Engineering a nanobody against streptococcal YukD

The target was YukD from Streptococcus, a small protein or possibly one domain of it. Its binding site combined exposed strands, an adjoining loop and a largely hydrophobic helical surface, with charged residues around them.

Target sequence: MEEEYLNATIRYKDKEIDIRFSKLLSLQKVKMLICLNNLDKALSIIPSNWHLEIQGKLLRIEQHRALKEYPLGDGDVLEVIINE

Starting nanobody sequence: QVQLVESGGGLVQAGGSLRLSCAASGSVSSISVMGWYRQAPGKQRELVAVIIDPDNTRYADSVEGRSTISSDNAKNTVYLQLSSLKPEDTAVYYCNAETLQVRSSGNPFQYWGQGTQVTVSS

Computed backbone of the complex, before any changes:
Amino acid sequence: MEEEYLNATIRYKDKEIDIRFSKLLSLQKVKMLICLNNLDKALSIIPSNWHLEIQGKLLRIEQHRALKEYPLGDGDVLEVIINE
Amino acid sequence: QVQLVESGGGLVQAGGSLRLSCAASGSVSSISVMGWYRQAPGKQRELVAVIIDPDNTRYADSVEGRSTISSDNAKNTVYLQLSSLKPEDTAVYYCNAETLQVRSSGNPFQYWGQGTQVTVSS
């Protein structure tokens, strides 16, 4: 069984990391995995209440829906947006 | 660091049932793509089932209708219920977690348990 993966850039202010993960995940699960792997610290994200949004596209991604349902491709940028 | 420990394997008669458990470290089972794979002697490891959420599960054709993957987030545990077992289900069953990979690092994308043996006698 083949799985679809996304190679995306996570951006916060002037910092970026390039990550790979399954498109079966939602944005909310990607955030939780970022935190589990201490990548929030690597990106200097201090507030705990934040979410991810697609940058540069007129596309609204539901935080709890699988990313495979959206027209995302390798090299897409997900920006960290502070909710506070 | 992700740790996965399988249990519940053993010897079972054809037509029987068995429930495999995968205990995961921390909260990883609720946020990762969790899966069960199996490998029979002399064969390649093959997917059995995948769970993302309780409502989002997928099964290999060979076990569809005879298996159920589920999770208990309070226990950080994923289960594979096998029923109507056949001798061809004999294999080592492995738990798998797919997390994420930082592309500039050598960190694992997937984590595997040590496996649990299931033997189905005729």
């Amino acid at each position: 069984m083949e799985e679809e993966y996304l190679n995306a850039t996570i951006r916060y202010k002037d910092k970026e990391i390039d990550i790979r993960f399954s498109k079966l995940l939602s944005l909310q699960k990607v955030k939780m995995l970022i935190c589990l792997n201490n990548l929030d610290k690597a990106l200097s994200i201090i507030p705990s209440n934040w979410h991810l949004e697609i940058q540069g596209k007129l596309l609204r991604i539901e935080q709890h829906r699988a990313l495979k349902e959206y027209p995302l491709g390798d090299g897409d940028v997900l920006e960290v947006i502070i909710n506070e | 660091q992700v740790q996965l420990v399988e249990s519940g394997g053993g010897l079972v008669q054809a037509g029987g049932s068995l429930r495999l458990s995968c205990a995961a470290s921390g909260s990883v089972s609720s946020i990762s793509v969790m899966g069960w794979y199996r490998q029979a002697p002399g064969k390649q490891r093959e997917l059995v089932a995948v769970i993302i959420d309780p409502d989002n599960t997928r099964y290999a054709d060979s076990v569809e209708g005879r298996s159920t993957i589920s999770s208990d987030n309070a226990k950080n545990t994923v289960y594979l219920q096998l029923s109507s077992l056949k001798p061809e289900d004999t294999a080592v069953y492995y738990c798998n977690a797919e997390t994420l990979q930082v592309r500039s690092s050598g960190n694992p994308f997937q984590y595997w348990g040590q496996g649990t043996q299931v033997t189905v006698s005729s």

Residues were numbered sequentially along each chain, not by an antibody scheme. All structures and outcomes were computational predictions, untested by experiment. Each mutant was made from the best design so far, the incumbent, and compared with it.

At the outset, the nanobody's CDR3 loop lay along target residues Asp18 to Phe21, joined to them by backbone hydrogen bonds. CDR1 touched the helix around target Leu33, while CDR2 met target Leu24 and Lys29.

In silico, p.Ile31Phe improved affinity over the starting design. In CDR1, isoleucine had packed against target Met32 and Leu33. The larger ring also reached Leu36, plausibly covering more of the hydrophobic helix, although the binder lost a hydrogen bond to target Lys29. This mutant became the incumbent.

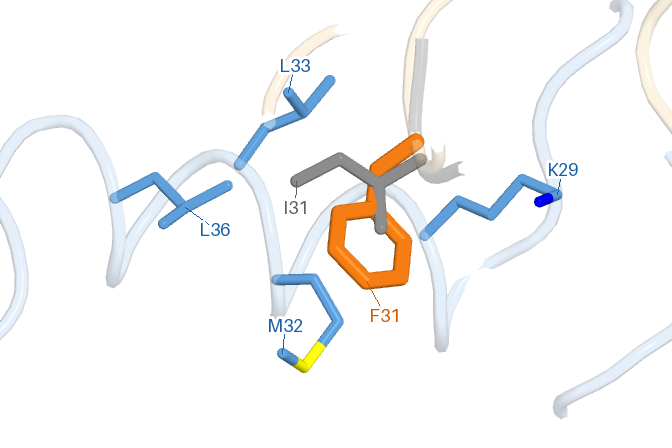
The p.Ile31Phe substitution beside target Met32, Leu33 and Leu36, with the old side chain gray, the new one orange and target residues blue. Here and below, any dashes link polar atoms that lie close in one sampled model; only those that persist from model to model count as bonds in the text.

Taken alone, p.Glu98Asp was predicted to bind far less tightly, and was discarded. The CDR3 glutamate had packed against and hydrogen-bonded to target Tyr5, whereas the mutant could not be placed reliably. Aspartate kept the charge but perhaps offered too little nonpolar chain to lay against the ring.

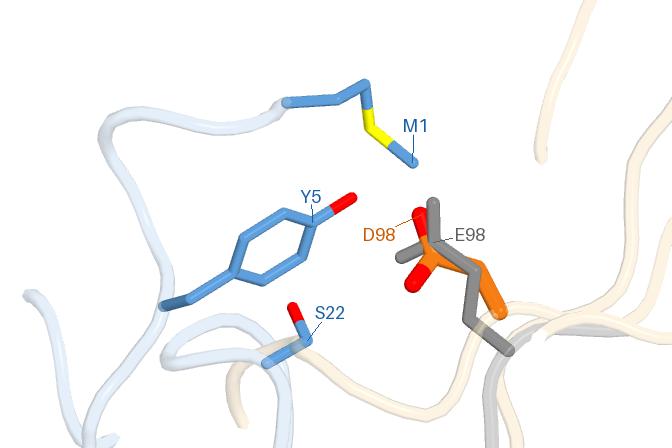
The p.Glu98Asp substitution, overlaid on the earlier pose, near target Met1, Tyr5 and Ser22.

The prediction for p.Leu100Ser was a large loss of affinity. This CDR3 leucine had sat against target Ile19, Leu33 and Ile34, between strand and helix. Small, polar serine presumably left that hydrophobic space unfilled, and no dependable complex emerged. Leucine stayed.

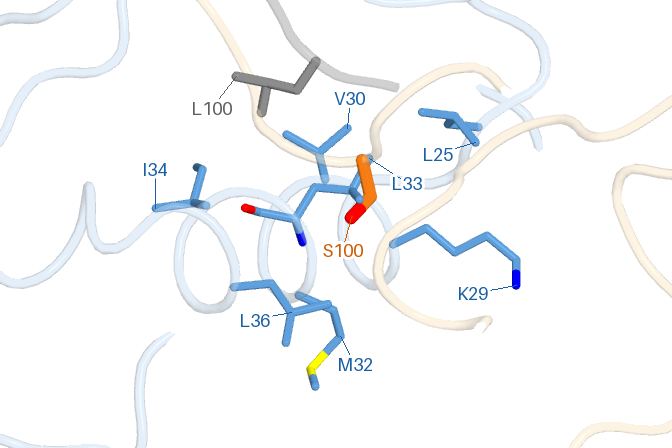
The p.Leu100Ser substitution, overlaid on the earlier pose, near target Val30, Leu33 and Ile34.

With p.Ile52Val, computed affinity rose. Both side chains, in CDR2, packed against target Leu24 and Lys29, but binder Asn56 now hydrogen-bonded to the backbone of Leu24. Removing a methyl group may have let the loop settle more closely. Valine was carried forward.

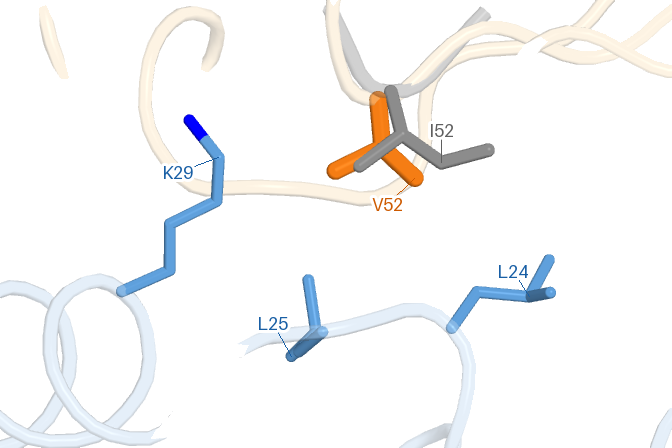
The p.Ile52Val substitution beside target Leu24, Leu25 and Lys29.

The modelled affinity of p.Thr99Gly was on par with the incumbent's. Threonine and glycine alike only grazed target Phe21, Leu25 and Leu33, suggesting that this CDR3 side chain contributed little. Binder Phe109 lost some packing without evident cost. Threonine was retained.

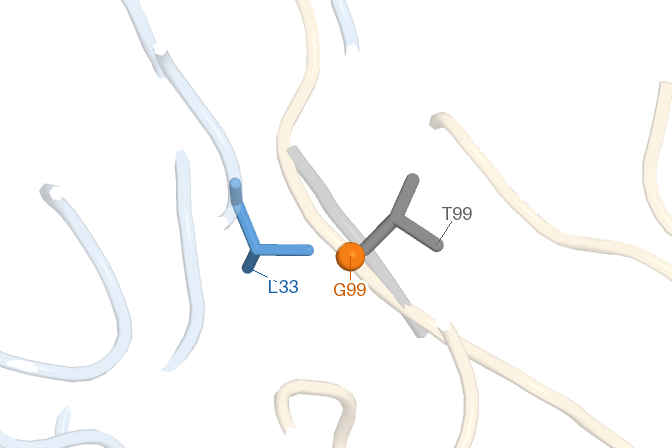
The p.Thr99Gly substitution near target Leu33.

Taken together, p.Val28Leu + p.Ser30Asp + p.Glu98Leu + p.Arg103Leu were predicted to tighten binding, and all entered the incumbent. In CDR3, Leu98 packed on target Tyr5 without glutamate's hydrogen bond. Leu103 kept arginine's backbone bond to target Asp18 and its packing on Asp18 and Ile19, adding Asn7 and Arg20.

In CDR1, neither Leu28 nor Asp30 made lasting contact, and Phe31 lost its packing on the helix. Meanwhile, binder Ser32 met target Leu25, binder Arg58 formed a salt bridge with target Glu4, and binder Gln101 gained a hydrogen bond to target Arg20. This mutant alone could not apportion the credit.

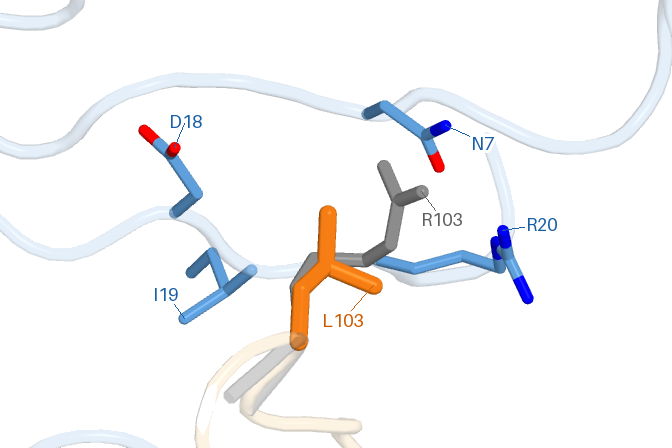
The p.Arg103Leu substitution beside target Asn7, Asp18, Ile19 and Arg20.

The reversion p.Leu98Glu probably cost affinity, according to the prediction. Glutamate restored the hydrogen bond to target Tyr5, but the bond between binder Gln101 and target Arg20 disappeared. Nonpolar packing on the tyrosine apparently suited this spot better than a charge, so Leu98 remained.

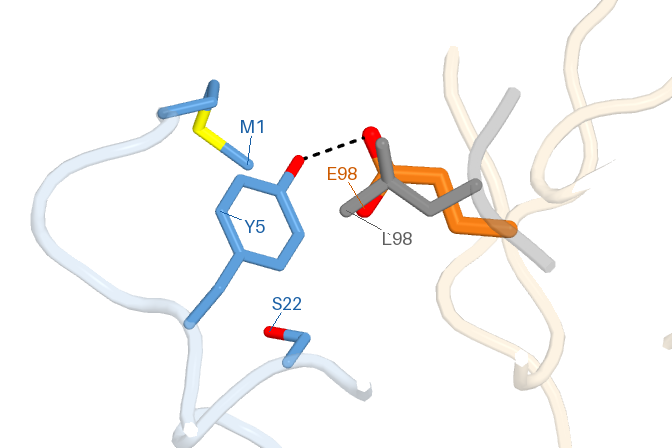
The p.Leu98Glu substitution near target Met1, Tyr5 and Ser22.

With the reversion p.Asp30Ser, predicted affinity fell sharply. Aspartate had no persistent target contact, whereas serine recovered a backbone hydrogen bond to target Lys29 and binder Phe31 returned to the helix. Although binder Ser32 left target Leu25, the contacts did not explain so large a loss. Asp30, which perhaps shaped CDR1, was kept.

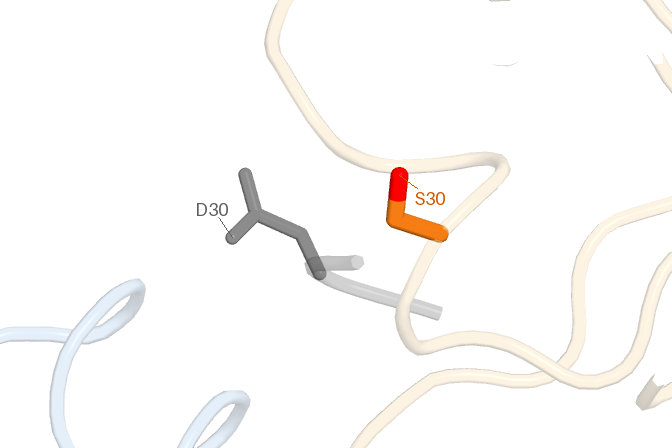
The p.Asp30Ser substitution, with the old binder overlaid on the new pose and no target residue near enough to draw.

In silico, affinity declined for p.Ser32Asn + p.Arg58Leu + p.Leu100Phe + p.Val102Leu. Phe100 extended leucine's packing to target Phe21, Val30, Ile34 and Leu39, and Asn32 added target Leu33. However, Leu58 exchanged the salt bridge to target Glu4 for packing on Met1, and Leu102 moved from target Leu39 to Ile17. Broader contact did not ensure a better design. No single substitution could be blamed, and none was adopted.

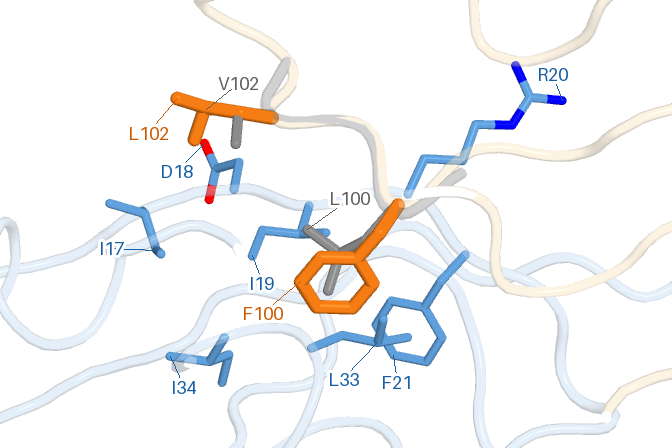
The p.Leu100Phe + p.Val102Leu substitutions near target Ile17, Ile19, Phe21, Leu33 and Ile34.

The mutant p.Val50Gly + p.Val52Tyr + p.Leu103Tyr + p.Phe109Leu was expected to bind far less tightly, and was dropped. No reliable binding mode was found. The valines had only brushed the region of target Leu24, while Leu103 had covered the strands and Phe109 had packed on target Tyr5, Arg20 and Phe21. Reshaping both areas may have spoiled the fit.

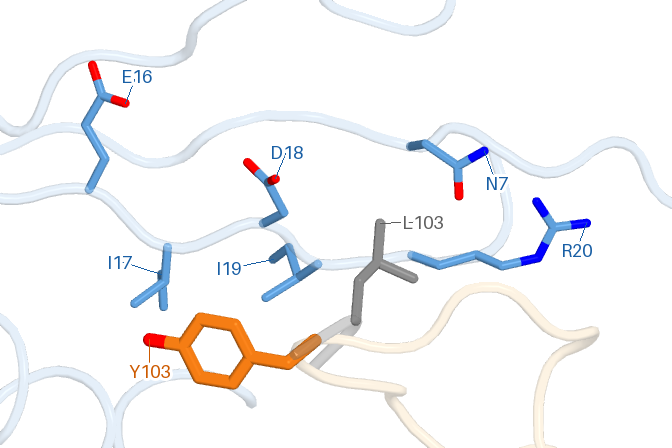
The p.Leu103Tyr substitution near target Asn7, Asp18, Ile19 and Arg20.

For p.Val33Asp + p.Asp53Thr + p.Gln101Ile + p.Phe109Ile, the computed result was a large loss of affinity. The binder shifted, with Ile109 lying against target Asn37 and Leu39, away from phenylalanine's former partners. Thr53 gave up the salt bridge to target Lys29, and Ile101 kept only the backbone bond and packing at target Arg20. A new hydrogen bond from Asp33 to target Tyr5 evidently did not compensate, and the set was rejected.

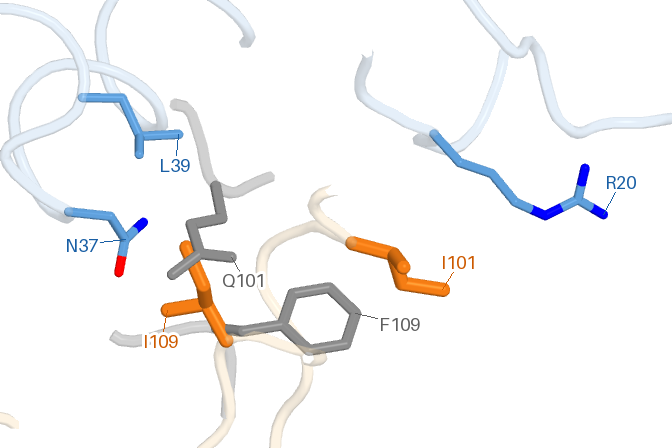
The p.Gln101Ile + p.Phe109Ile substitutions near target Arg20, Asn37 and Leu39, with the old binder overlaid on the new pose.

With p.Ser29Gln, predicted affinity stayed about where it was. Either CDR1 residue only skimmed target Leu33 and Leu36, as might be expected at a tolerant edge. Binder Arg58 traded its salt bridge for packing on target Met1, suggesting that the bridge was dispensable. Serine stayed.

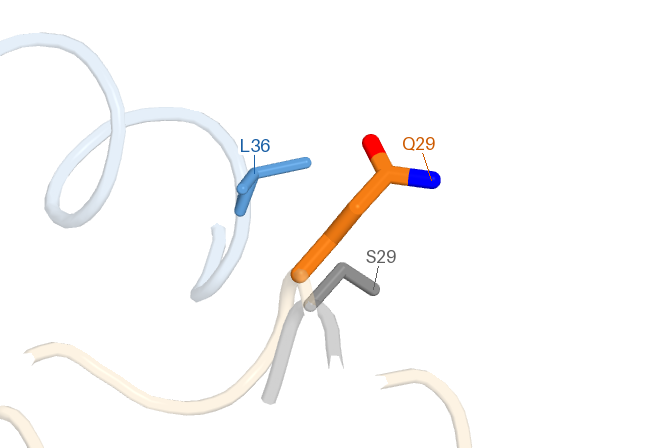
The p.Ser29Gln substitution near target Leu36.

The modelled affinity of p.Ser32Val declined relative to the incumbent's. Valine kept serine's contact with target Leu25 and added Leu33, while binder Arg58 lost its salt bridge. These contacts gave no clear explanation, though a branched side chain may have crowded CDR1. Ser32 was retained.

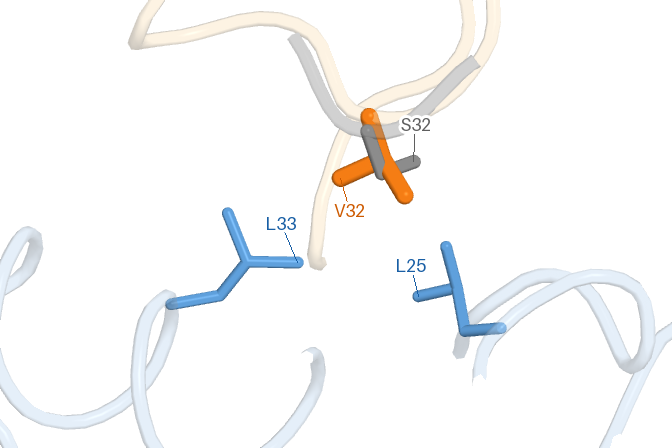
The p.Ser32Val substitution beside target Leu25 and Leu33.

By itself, p.Gln101Trp was predicted to weaken binding greatly. Tryptophan preserved the backbone pairing with target Arg20 but replaced glutamine's additional hydrogen bond with packing. Binder Asp53 also lost its salt bridge to target Lys29, and binder Phe109 left target Phe21, so the bulky ring may have disturbed the wider fit. Glutamine remained.

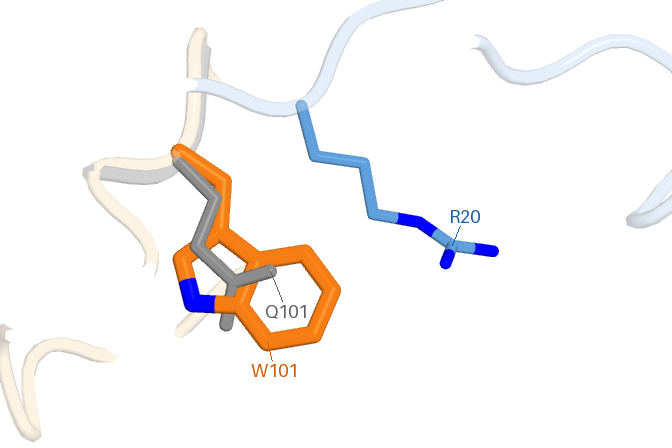
The p.Gln101Trp substitution beside target Arg20.

The prediction for p.Leu103Glu was a steep drop in affinity, and it was discarded. Leucine had lain across target Asn7, Asp18, Ile19 and Arg20, but the mutant had no trustworthy placement. Since arginine had been accommodated here, the likely problem was negative charge beside target Asp18.

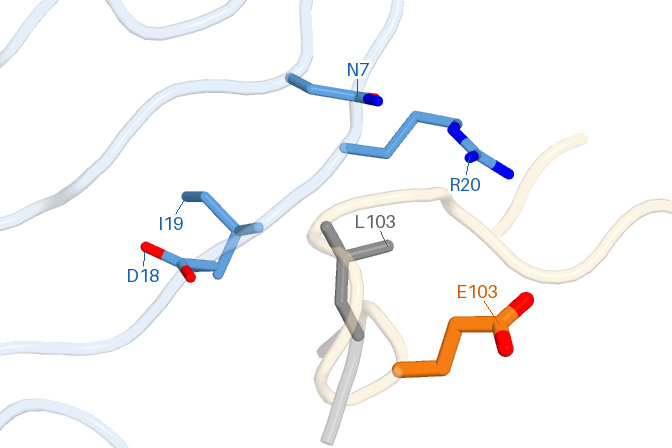
The p.Leu103Glu substitution, overlaid on the earlier pose, near target Asn7, Asp18, Ile19 and Arg20.

With p.Leu103Ser, computed affinity fell steeply, and leucine again stayed. The binder shifted and lost its backbone bond to target Asp18, leaving serine in fleeting contact with target Glu3, Tyr5, Ser22 and Leu25. Holding this strand seemed to require a substantial nonpolar surface, which leucine and the stem of arginine both supplied.

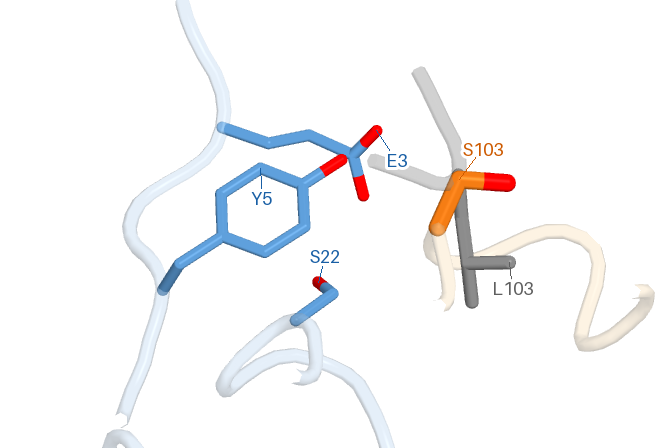
The p.Leu103Ser substitution near target Glu3, Tyr5 and Ser22, with the old binder overlaid on the new pose.

In silico, p.Val50Thr fell far below the incumbent in affinity. The CDR2 valine had only brushed target Leu24, and threonine made no lasting contact. CDR1 also rearranged, with binder Ser32 leaving target Leu25. Direct contacts hardly accounted for the loss, but a hydroxyl may have unsettled packing within the nanobody. Valine was kept.

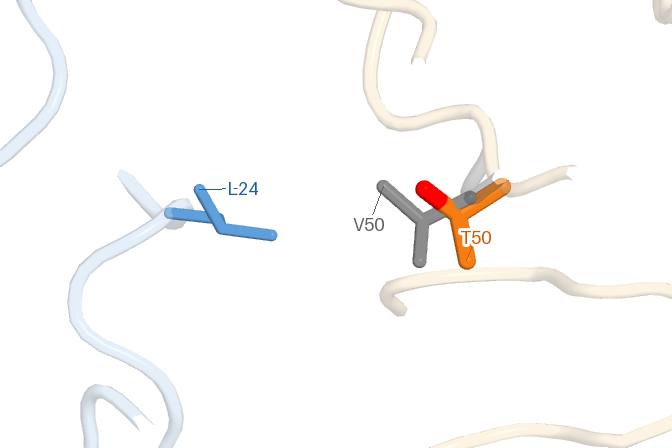
The p.Val50Thr substitution near target Leu24.

In combination, p.Ser32Thr + p.Val33Thr + p.Arg58Leu + p.Leu100Asp were predicted to bind far less tightly, and were rejected. No credible complex emerged. Replacing the leucine against target Ile19 and Leu33 with a charge was a plausible cause, consistent with serine at that position, but the CDR1 changes and the removal of Arg58 could also have contributed.

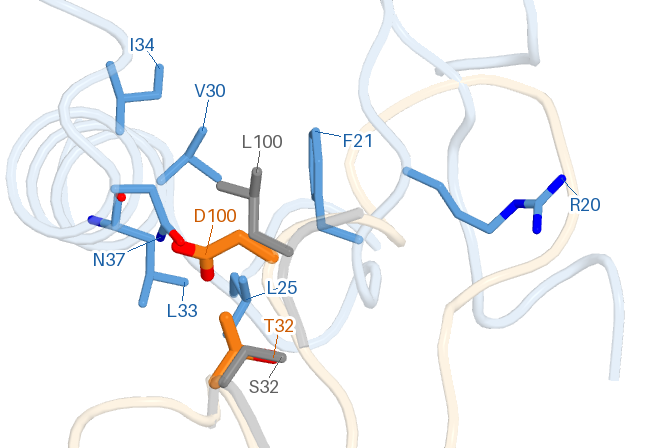
The p.Ser32Thr + p.Leu100Asp substitutions, overlaid on the earlier pose, near target Phe21, Leu25, Leu33 and Ile34.

The best design therefore carried p.Val28Leu + p.Ser30Asp + p.Ile31Phe + p.Ile52Val + p.Glu98Leu + p.Arg103Leu. It was predicted to bind far better than the starting nanobody, with a confidently modelled interface.

Final nanobody sequence: QVQLVESGGGLVQAGGSLRLSCAASGSLSDFSVMGWYRQAPGKQRELVAVIVDPDNTRYADSVEGRSTISSDNAKNTVYLQLSSLKPEDTAVYYCNALTLQVLSSGNPFQYWGQGTQVTVSS

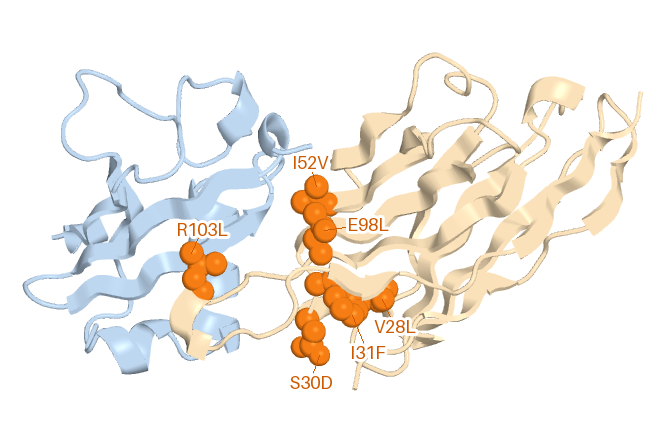
The final complex, with the target pale blue, the binder pale orange and side chains differing from the start as orange spheres.

Overall, the predictions favored a CDR3 paired through its backbone with target Asp18 and Arg20 and flanked by hydrophobic side chains. Binder Leu98 met target Tyr5, Leu100 met Ile19 and Leu33, and Leu103 lay across the strands. Binder Gln101 suited target Arg20 as a slender hydrogen-bonding partner. Binder Val102 on target Leu39, Phe109 on Tyr5, Arg20 and Phe21, and Asp53 opposite Lys29 completed the core, though none was tested alone.

Outside CDR3, the predictions favored a small Ser32 against target Leu25, along with Asp30, Val50 and Val52, despite their slight or absent final contacts. They disfavored acidic residues at binder positions 98 and 103, serine at 100 or 103, tryptophan at 101 and threonine at 50. Extra contacts on the target helix did not reliably improve predicted binding.